Interviewer: This site mixes acidic and basic side chains with aromatic rings and exposed backbone, so a binder has to handle both charges and some nonpolar surface at once. The target is a PadR family transcriptional regulator from Eubacteriales, and the binder is an antibody Fv.

The target sequence is: MENSSPLTEALFYILLAVRTPNHGYGIIQDINEMTGGRVVLGPGTLYGAINSMLTKGWISLYSEDKESRKKKEYLLTKIGREIFEQEVNRLNELVENAKKMAEEKEMRKC

The starting Fv is: VH: QVQLVQSGAEVKKPGASVKVSCKASGYGFYYLPINWMRQAPGQGLEWMGWIRARFGDSTYADKFQGRVTFTLDTSISTAYMELSRLRSDDTAVYYCARGSFIIPTALAYWGQGTLVTVSS VL: DVVMTQSPLSLPVTLGQPASISCRSSQSLAEGIPDDYLHWYLQKPGQSPQLLIYLADDRASGVPDRFSGSGSGTDFTLKISRVEAEDVGVYYCMQSLNGRLTFGQGTKLEIK

The predicted pose of the binder on its target:
Amino acid sequence: MENSSPLTEALFYILLAVRTPNHGYGIIQDINEMTGGRVVLGPGTLYGAINSMLTKGWISLYSEDKESRKKKEYLLTKIGREIFEQEVNRLNELVENAKKMAEEKEMRKC
Amino acid sequence: QVQLVQSGAEVKKPGASVKVSCKASGYGFYYLPINWMRQAPGQGLEWMGWIRARFGDSTYADKFQGRVTFTLDTSISTAYMELSRLRSDDTAVYYCARGSFIIPTALAYWGQGTLVTVSS
Amino acid sequence: DVVMTQSPLSLPVTLGQPASISCRSSQSLAEGIPDDYLHWYLQKPGQSPQLLIYLADDRASGVPDRFSGSGSGTDFTLKISRVEAEDVGVYYCMQSLNGRLTFGQGTKLEIK
């Protein structure tokens, strides 16, 4: 894994929402619930992101029933999990550095 | 800690039904399907299907379609498998199992098994 | 459904020697995706199965590194570099493509 651009917030939450098999409607609902309504994806934006992540191999089309009218389900791949974990590590570094600065300021106030 | 605890052994007559429970503890019950397998004495593992709480859906292996029913009681995190019209060749150990958030499609957690004996 | 075929079905091994088990699927378990949905289990005598290897080549937590998986598509192999007494039992491959599971017939590993 190399230095790539940070994930957009939408991509981050989509990857989180497909840690278990999930369909597009379920992804939208999960993101809305997880963010308290702050992040709302329209279907066009969602499926644009899904198609991009499928091409990159970050998620897979897990739904298989060719004779059923079941919704397509998507699932995080090994590569997608690595991408997600790298982003979590990057965000943790940001948060920890911010905490260090706040702690140094507090220590100086003797 | 994820743990699957199954109900005790059962002895049934041909033609009866049996209902095996699988109580889940720890995380993941809502998102991760509970799979059911069986293993006849001296034989291999056979998948029967799964049930998922999140979407209220189930999948049954073709062999068991029409004879097995999966249900859930989400208030006590428990899955049930009911097999009807029992025959002597249904004598087996029945297992519940599920994946994890790291490996949702592999069976990382298994119940201890429930022996069902079908005899006259 | 996808058929999983294991060989050998019986595997007597001398303690300390390597062992190898083959698993073949009737269709590709990758199907153009980056992951192979193939997993390996060990069922020790009197116990429930336990996961050894997932997604063809990843070891489950707590599994010794003498166990390794390889292969892709339709042909998969489980290897034990040095068999120990505790490795006795029946080994199963299992595919999970499209959420429908199939096990191989099992390979019984015994110490000679």

How should I read the comparisons?

Designer: All structures and effects here come from computation, not from experiment. Each trial is compared with the baseline, the best design so far. Binder residues carry VH or VL, and numbering is sequential along each chain rather than following an antibody scheme.

Interviewer: What does VH Arg52→Asn do? The arginine forms a salt bridge with target Glu73.

Designer: It is predicted to be strongly deleterious. The variant cannot be placed reliably on the target. Asparagine is shorter and uncharged, so losing the bridge is a likely cause.

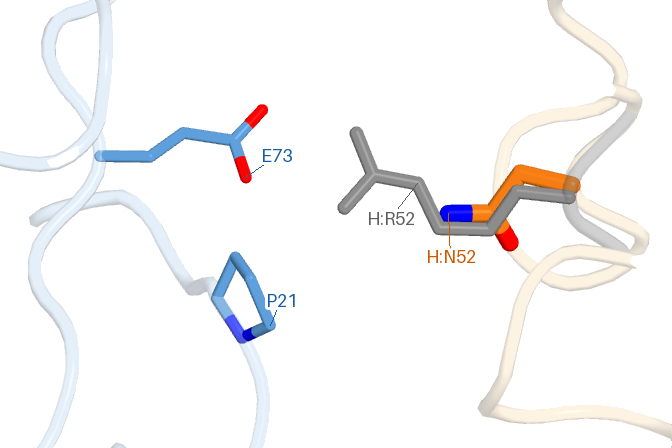
VH Arg52→Asn overlaid on the baseline pose, with the old side chain gray, the new one orange, and target Pro21 and Glu73 blue. The close-ups each come from a single predicted structure, whose polar contacts are dashed; the description keeps to bonds found in a majority of the models.

Interviewer: And VL Ile33→Ser, in CDR-L1, where isoleucine rests against target Ser60?

Designer: That is computed to be favorable and becomes the baseline. Serine only grazes target Ser60 and Thr77, so added contact does not explain the gain. A polar residue may suit these hydroxyl-bearing neighbors better.

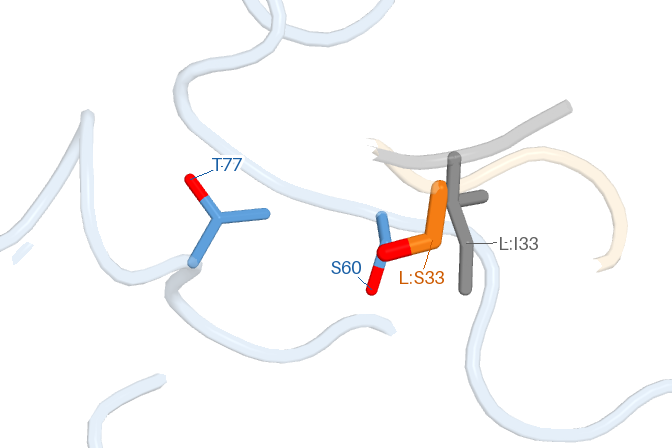
VL Ile33→Ser beside target Ser60 and Thr77.

Interviewer: Take VH Phe55→His + VL Ser33→Thr + VL Asn98→Val. The phenylalanine lies against target His23 and Gly26, the serine has those light contacts, and the asparagine brushes target Tyr62, Ser63 and Glu64.

Designer: Together they are computed to be unfavorable. VH His55 contacts target His23 and hydrogen-bonds to Asn22, while VH Arg54 gains hydrogen bonds to the same loop. VL Thr33 sits against target Ser60, and VL Val98 skims Tyr62 and Ser63. The new bonds do not account for a decline, and no single edit can be blamed.

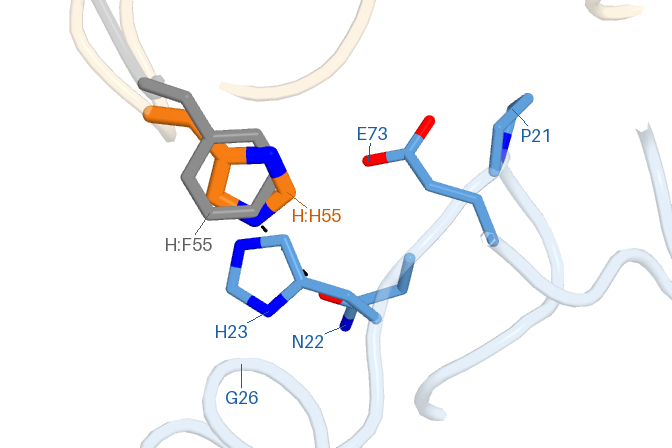
VH Phe55→His among target Pro21, Asn22, His23, Gly26 and Glu73.

Interviewer: What about VL Ser33→Gln alone, lengthening the side chain near target Ser60 and Thr77?

Designer: It is predicted to be neutral, so serine stays. Glutamine contacts target Ser60 and Leu61 and hydrogen-bonds to the Leu61 backbone, while VH Phe101 picks up target Arg19. Polar residues of quite different lengths seem acceptable here.

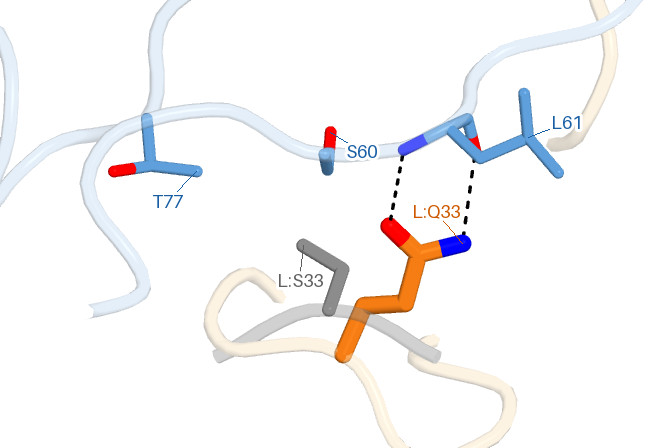
VL Ser33→Gln with target Ser60, Leu61 and Thr77.

Interviewer: In CDR-H3, VH Thr105 leans on target Tyr62. How does VH Thr105→Val fare?

Designer: This edit is predicted to be beneficial and is carried forward. Valine touches target Leu75 as well as Tyr62, and VH Pro104 now meets target Pro21. Swapping a hydroxyl for a methyl keeps the shape and probably matches this nonpolar patch better.

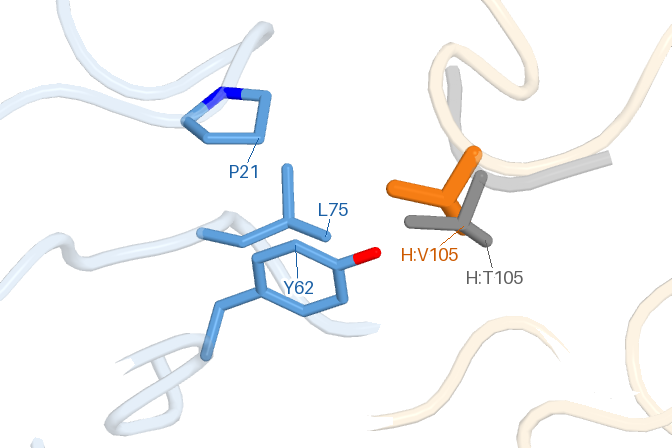
VH Thr105→Val with target Pro21, Tyr62 and Leu75.

Interviewer: In this baseline, VL Asn98 of CDR-L3 contacts target Ser63 and hydrogen-bonds to the Glu64 backbone. What happens with VL Asn98→Thr?

Designer: The change is computed to be unfavorable. Threonine hardly reaches target Ser63, the hydrogen bond disappears, and CDR-H3 loses its contacts with target Pro21 and Leu75. The amide probably offers a reach that the shorter, branched side chain lacks.

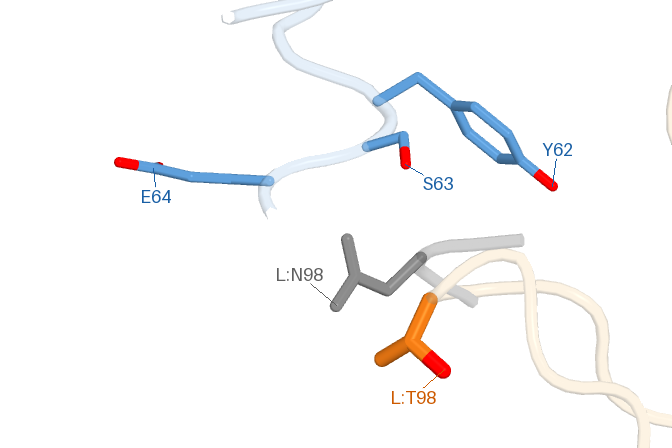
VL Asn98→Thr near target Tyr62, Ser63 and Glu64.

Interviewer: And VL Asp58→Phe? That CDR-L2 aspartate has a salt bridge with target Lys78.

Designer: It is computed to be strongly unfavorable. The ring lies against target Lys78 but cannot pair with its charge, which likely matters most. VL Leu55 also loses its backbone hydrogen bond to that lysine, and packing against target Leu75 and Ser63 slips.

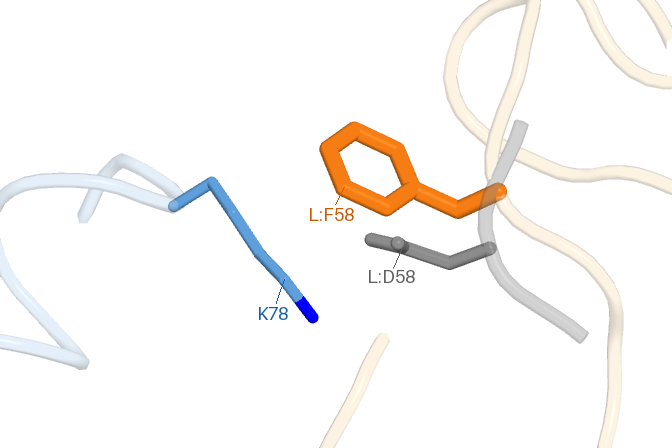
VL Asp58→Phe beside target Lys78.

Interviewer: How about VH Arg52→Leu, in CDR-H2? The arginine now bonds to the backbone of target Pro21 besides pairing with Glu73.

Designer: Leucine is predicted to be strongly deleterious. It makes no lasting contact, and interactions with target Pro21, Leu75 and Glu64 vanish elsewhere. Since neither a polar nor a nonpolar replacement serves, arginine's charge and length appear important.

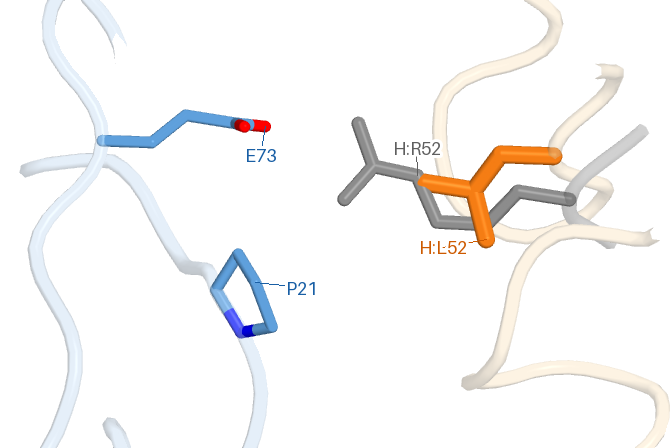
VH Arg52→Leu with target Pro21 and Glu73.

Interviewer: Consider VH Phe55→His + VH Val105→Trp + VL Ser96→Val. On the target, the phenylalanine touches His23 and Gly26, the valine touches Tyr62 and Leu75, and the serine's backbone bonds to Tyr62.

Designer: The set is computed to be highly unfavorable, with no dependable arrangement from which to read contacts. Tryptophan may be too bulky for the space valine fills, but this trial cannot separate the edits.

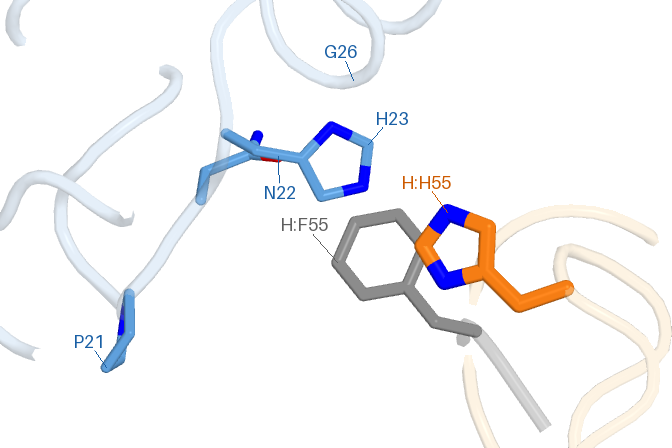
VH Phe55→His with target Pro21, Asn22, His23 and Gly26.

Interviewer: What of VL Asp35→Arg + VL Tyr37→Asp + VL Asn98→Gly? The aspartate contacts target Thr77 and Lys78, bonding to the lysine's backbone. The tyrosine bonds to target Ser60 and rests on Tyr62, and the asparagine engages Ser63 and Glu64.

Designer: They are predicted to be severely deleterious, and the binding geometry is uncertain. A positive charge near target Lys78, a missing ring and a missing amide could each contribute.

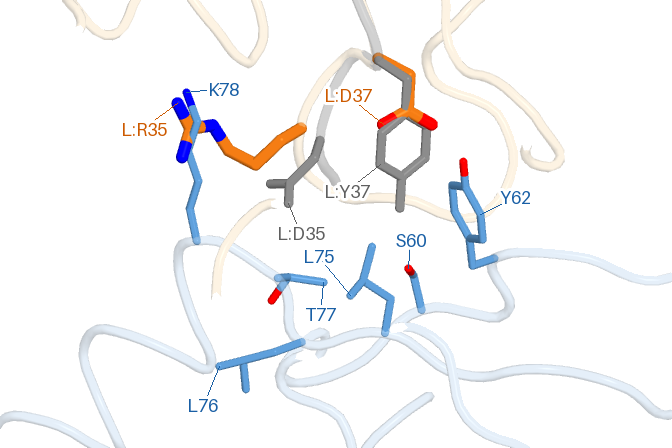
VL Asp35→Arg + VL Tyr37→Asp overlaid on the baseline pose, with target Ser60, Tyr62 and Leu75 through Lys78.

Interviewer: And VH Phe101→Leu + VH Ile102→Asp + VL Asp58→Ser? Both VH residues bond through their backbones to target Arg81, the ring covers target Arg19 and Thr20, and the aspartate pairs with target Lys78.

Designer: The combination is predicted to be neutral, so the baseline stands. Both backbone bonds persist. VH Asp102 forms salt bridges with target Arg19 and Arg81, and VL Ser58 hydrogen-bonds to Lys78. The ring's packing goes, as do contacts with target Pro21, Leu75 and Ile79. Gains and losses may cancel.

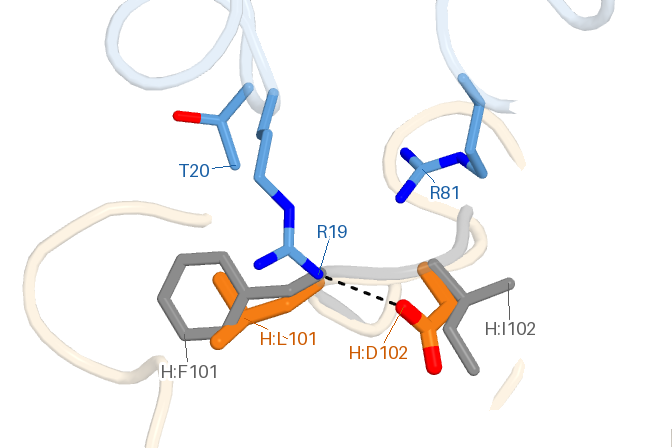
VH Phe101→Leu + VH Ile102→Asp with target Arg19, Thr20 and Arg81.

Interviewer: In CDR-H1, VH Leu32 sits against target Thr20. What does VH Leu32→Pro do?

Designer: Proline is computed to be unfavorable. It has no stable contact, and packing on target Pro21 and Ile79 is lost elsewhere. It probably falls short of the threonine and may also reshape the loop.

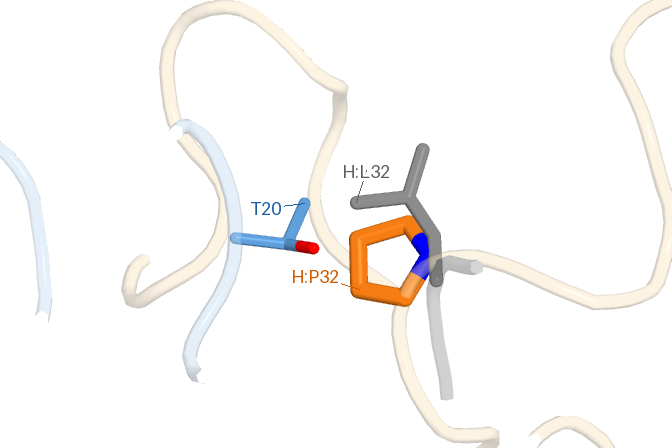
VH Leu32→Pro near target Thr20.

Interviewer: And VL Gly99→Ser, where the glycine backbone bonds to target Tyr62?

Designer: That is predicted to be neutral, and glycine is kept. Serine only brushes target Tyr62 and Ser63, without the bond, which suggests that this bond contributes little.

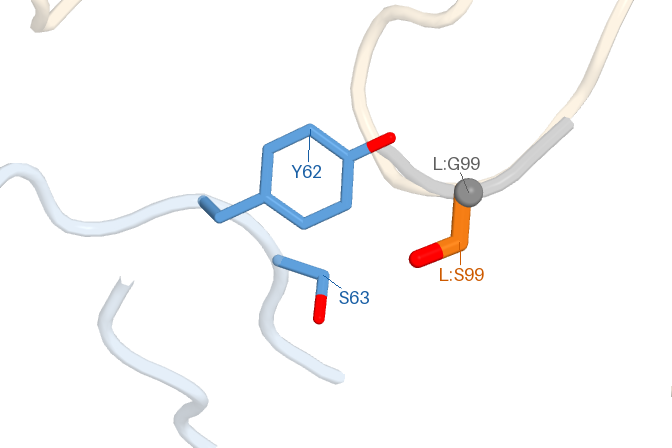
VL Gly99→Ser with target Tyr62 and Ser63.

Interviewer: What about VH Arg54→Lys + VL Asp36→Asn + VL Leu101→Phe? The arginine pairs with target Asp30 and bonds to the Gly26 backbone, while neither VL residue consistently touches the target.

Designer: These edits are predicted to be beneficial, and all enter the baseline. VH Lys54 keeps the salt bridge but not the backbone bond. VL Asn36 stays out of contact, and VL Phe101 just grazes target Tyr62. The contacts do not explain the gain, and no edit can be credited alone.

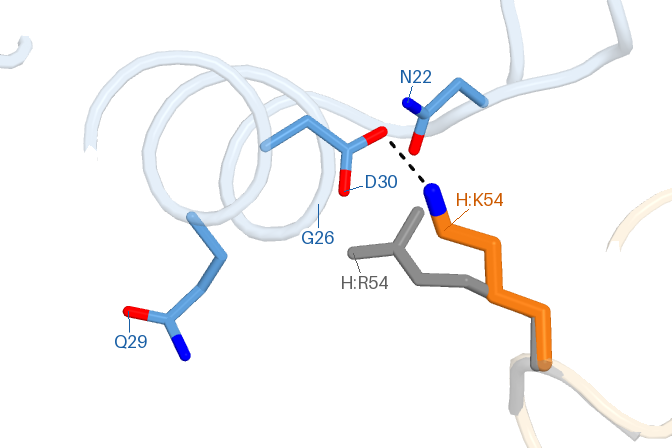
VH Arg54→Lys with target Asn22, Gly26, Gln29 and Asp30.

Interviewer: Which design ranks highest overall?

Designer: The one carrying VH Arg54→Lys + VH Thr105→Val + VL Ile33→Ser + VL Asp36→Asn + VL Leu101→Phe. It is computed to be far more favorable than the start, with a confidently modelled interface.

Its sequence is: VH: QVQLVQSGAEVKKPGASVKVSCKASGYGFYYLPINWMRQAPGQGLEWMGWIRAKFGDSTYADKFQGRVTFTLDTSISTAYMELSRLRSDDTAVYYCARGSFIIPVALAYWGQGTLVTVSS VL: DVVMTQSPLSLPVTLGQPASISCRSSQSLAEGSPDNYLHWYLQKPGQSPQLLIYLADDRASGVPDRFSGSGSGTDFTLKISRVEAEDVGVYYCMQSLNGRFTFGQGTKLEIK

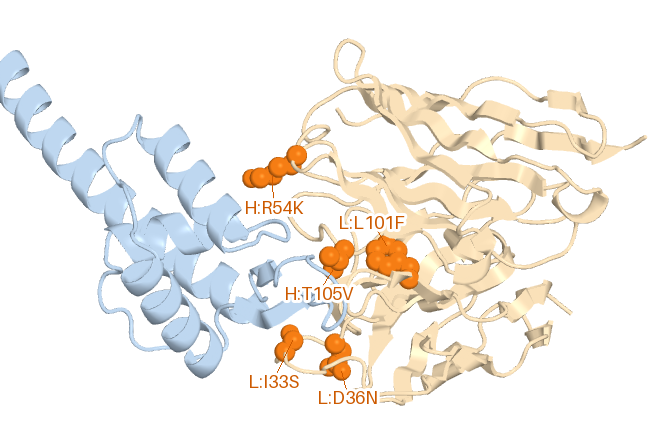
The whole final complex, with the target pale blue, the binder pale orange, and side chains that differ from the start as orange spheres.

Interviewer: So what does this target want from a binder?

Designer: The predictions favor matched charges: VH Arg52 for target Glu73, a basic residue at VH 54 for target Asp30, and VL Asp57 and Asp58 for target Lys78. They favor nonpolar packing too, with a compact valine at VH 105 against target Tyr62 and Leu75, and VH Leu32 against target Thr20. A polar residue suits VL 33, and asparagine at VL 98 reaches the target backbone. VH Phe55, VL Asp35 and VL Tyr37 look worth keeping, though they change only in combinations.

They disfavor short, uncharged replacements at VH 52, phenylalanine at VL 58, proline at VH 32 and threonine at VL 98, and they hint against bulk at VH 105. Extra hydrogen bonds or salt bridges do not by themselves ensure better predicted binding.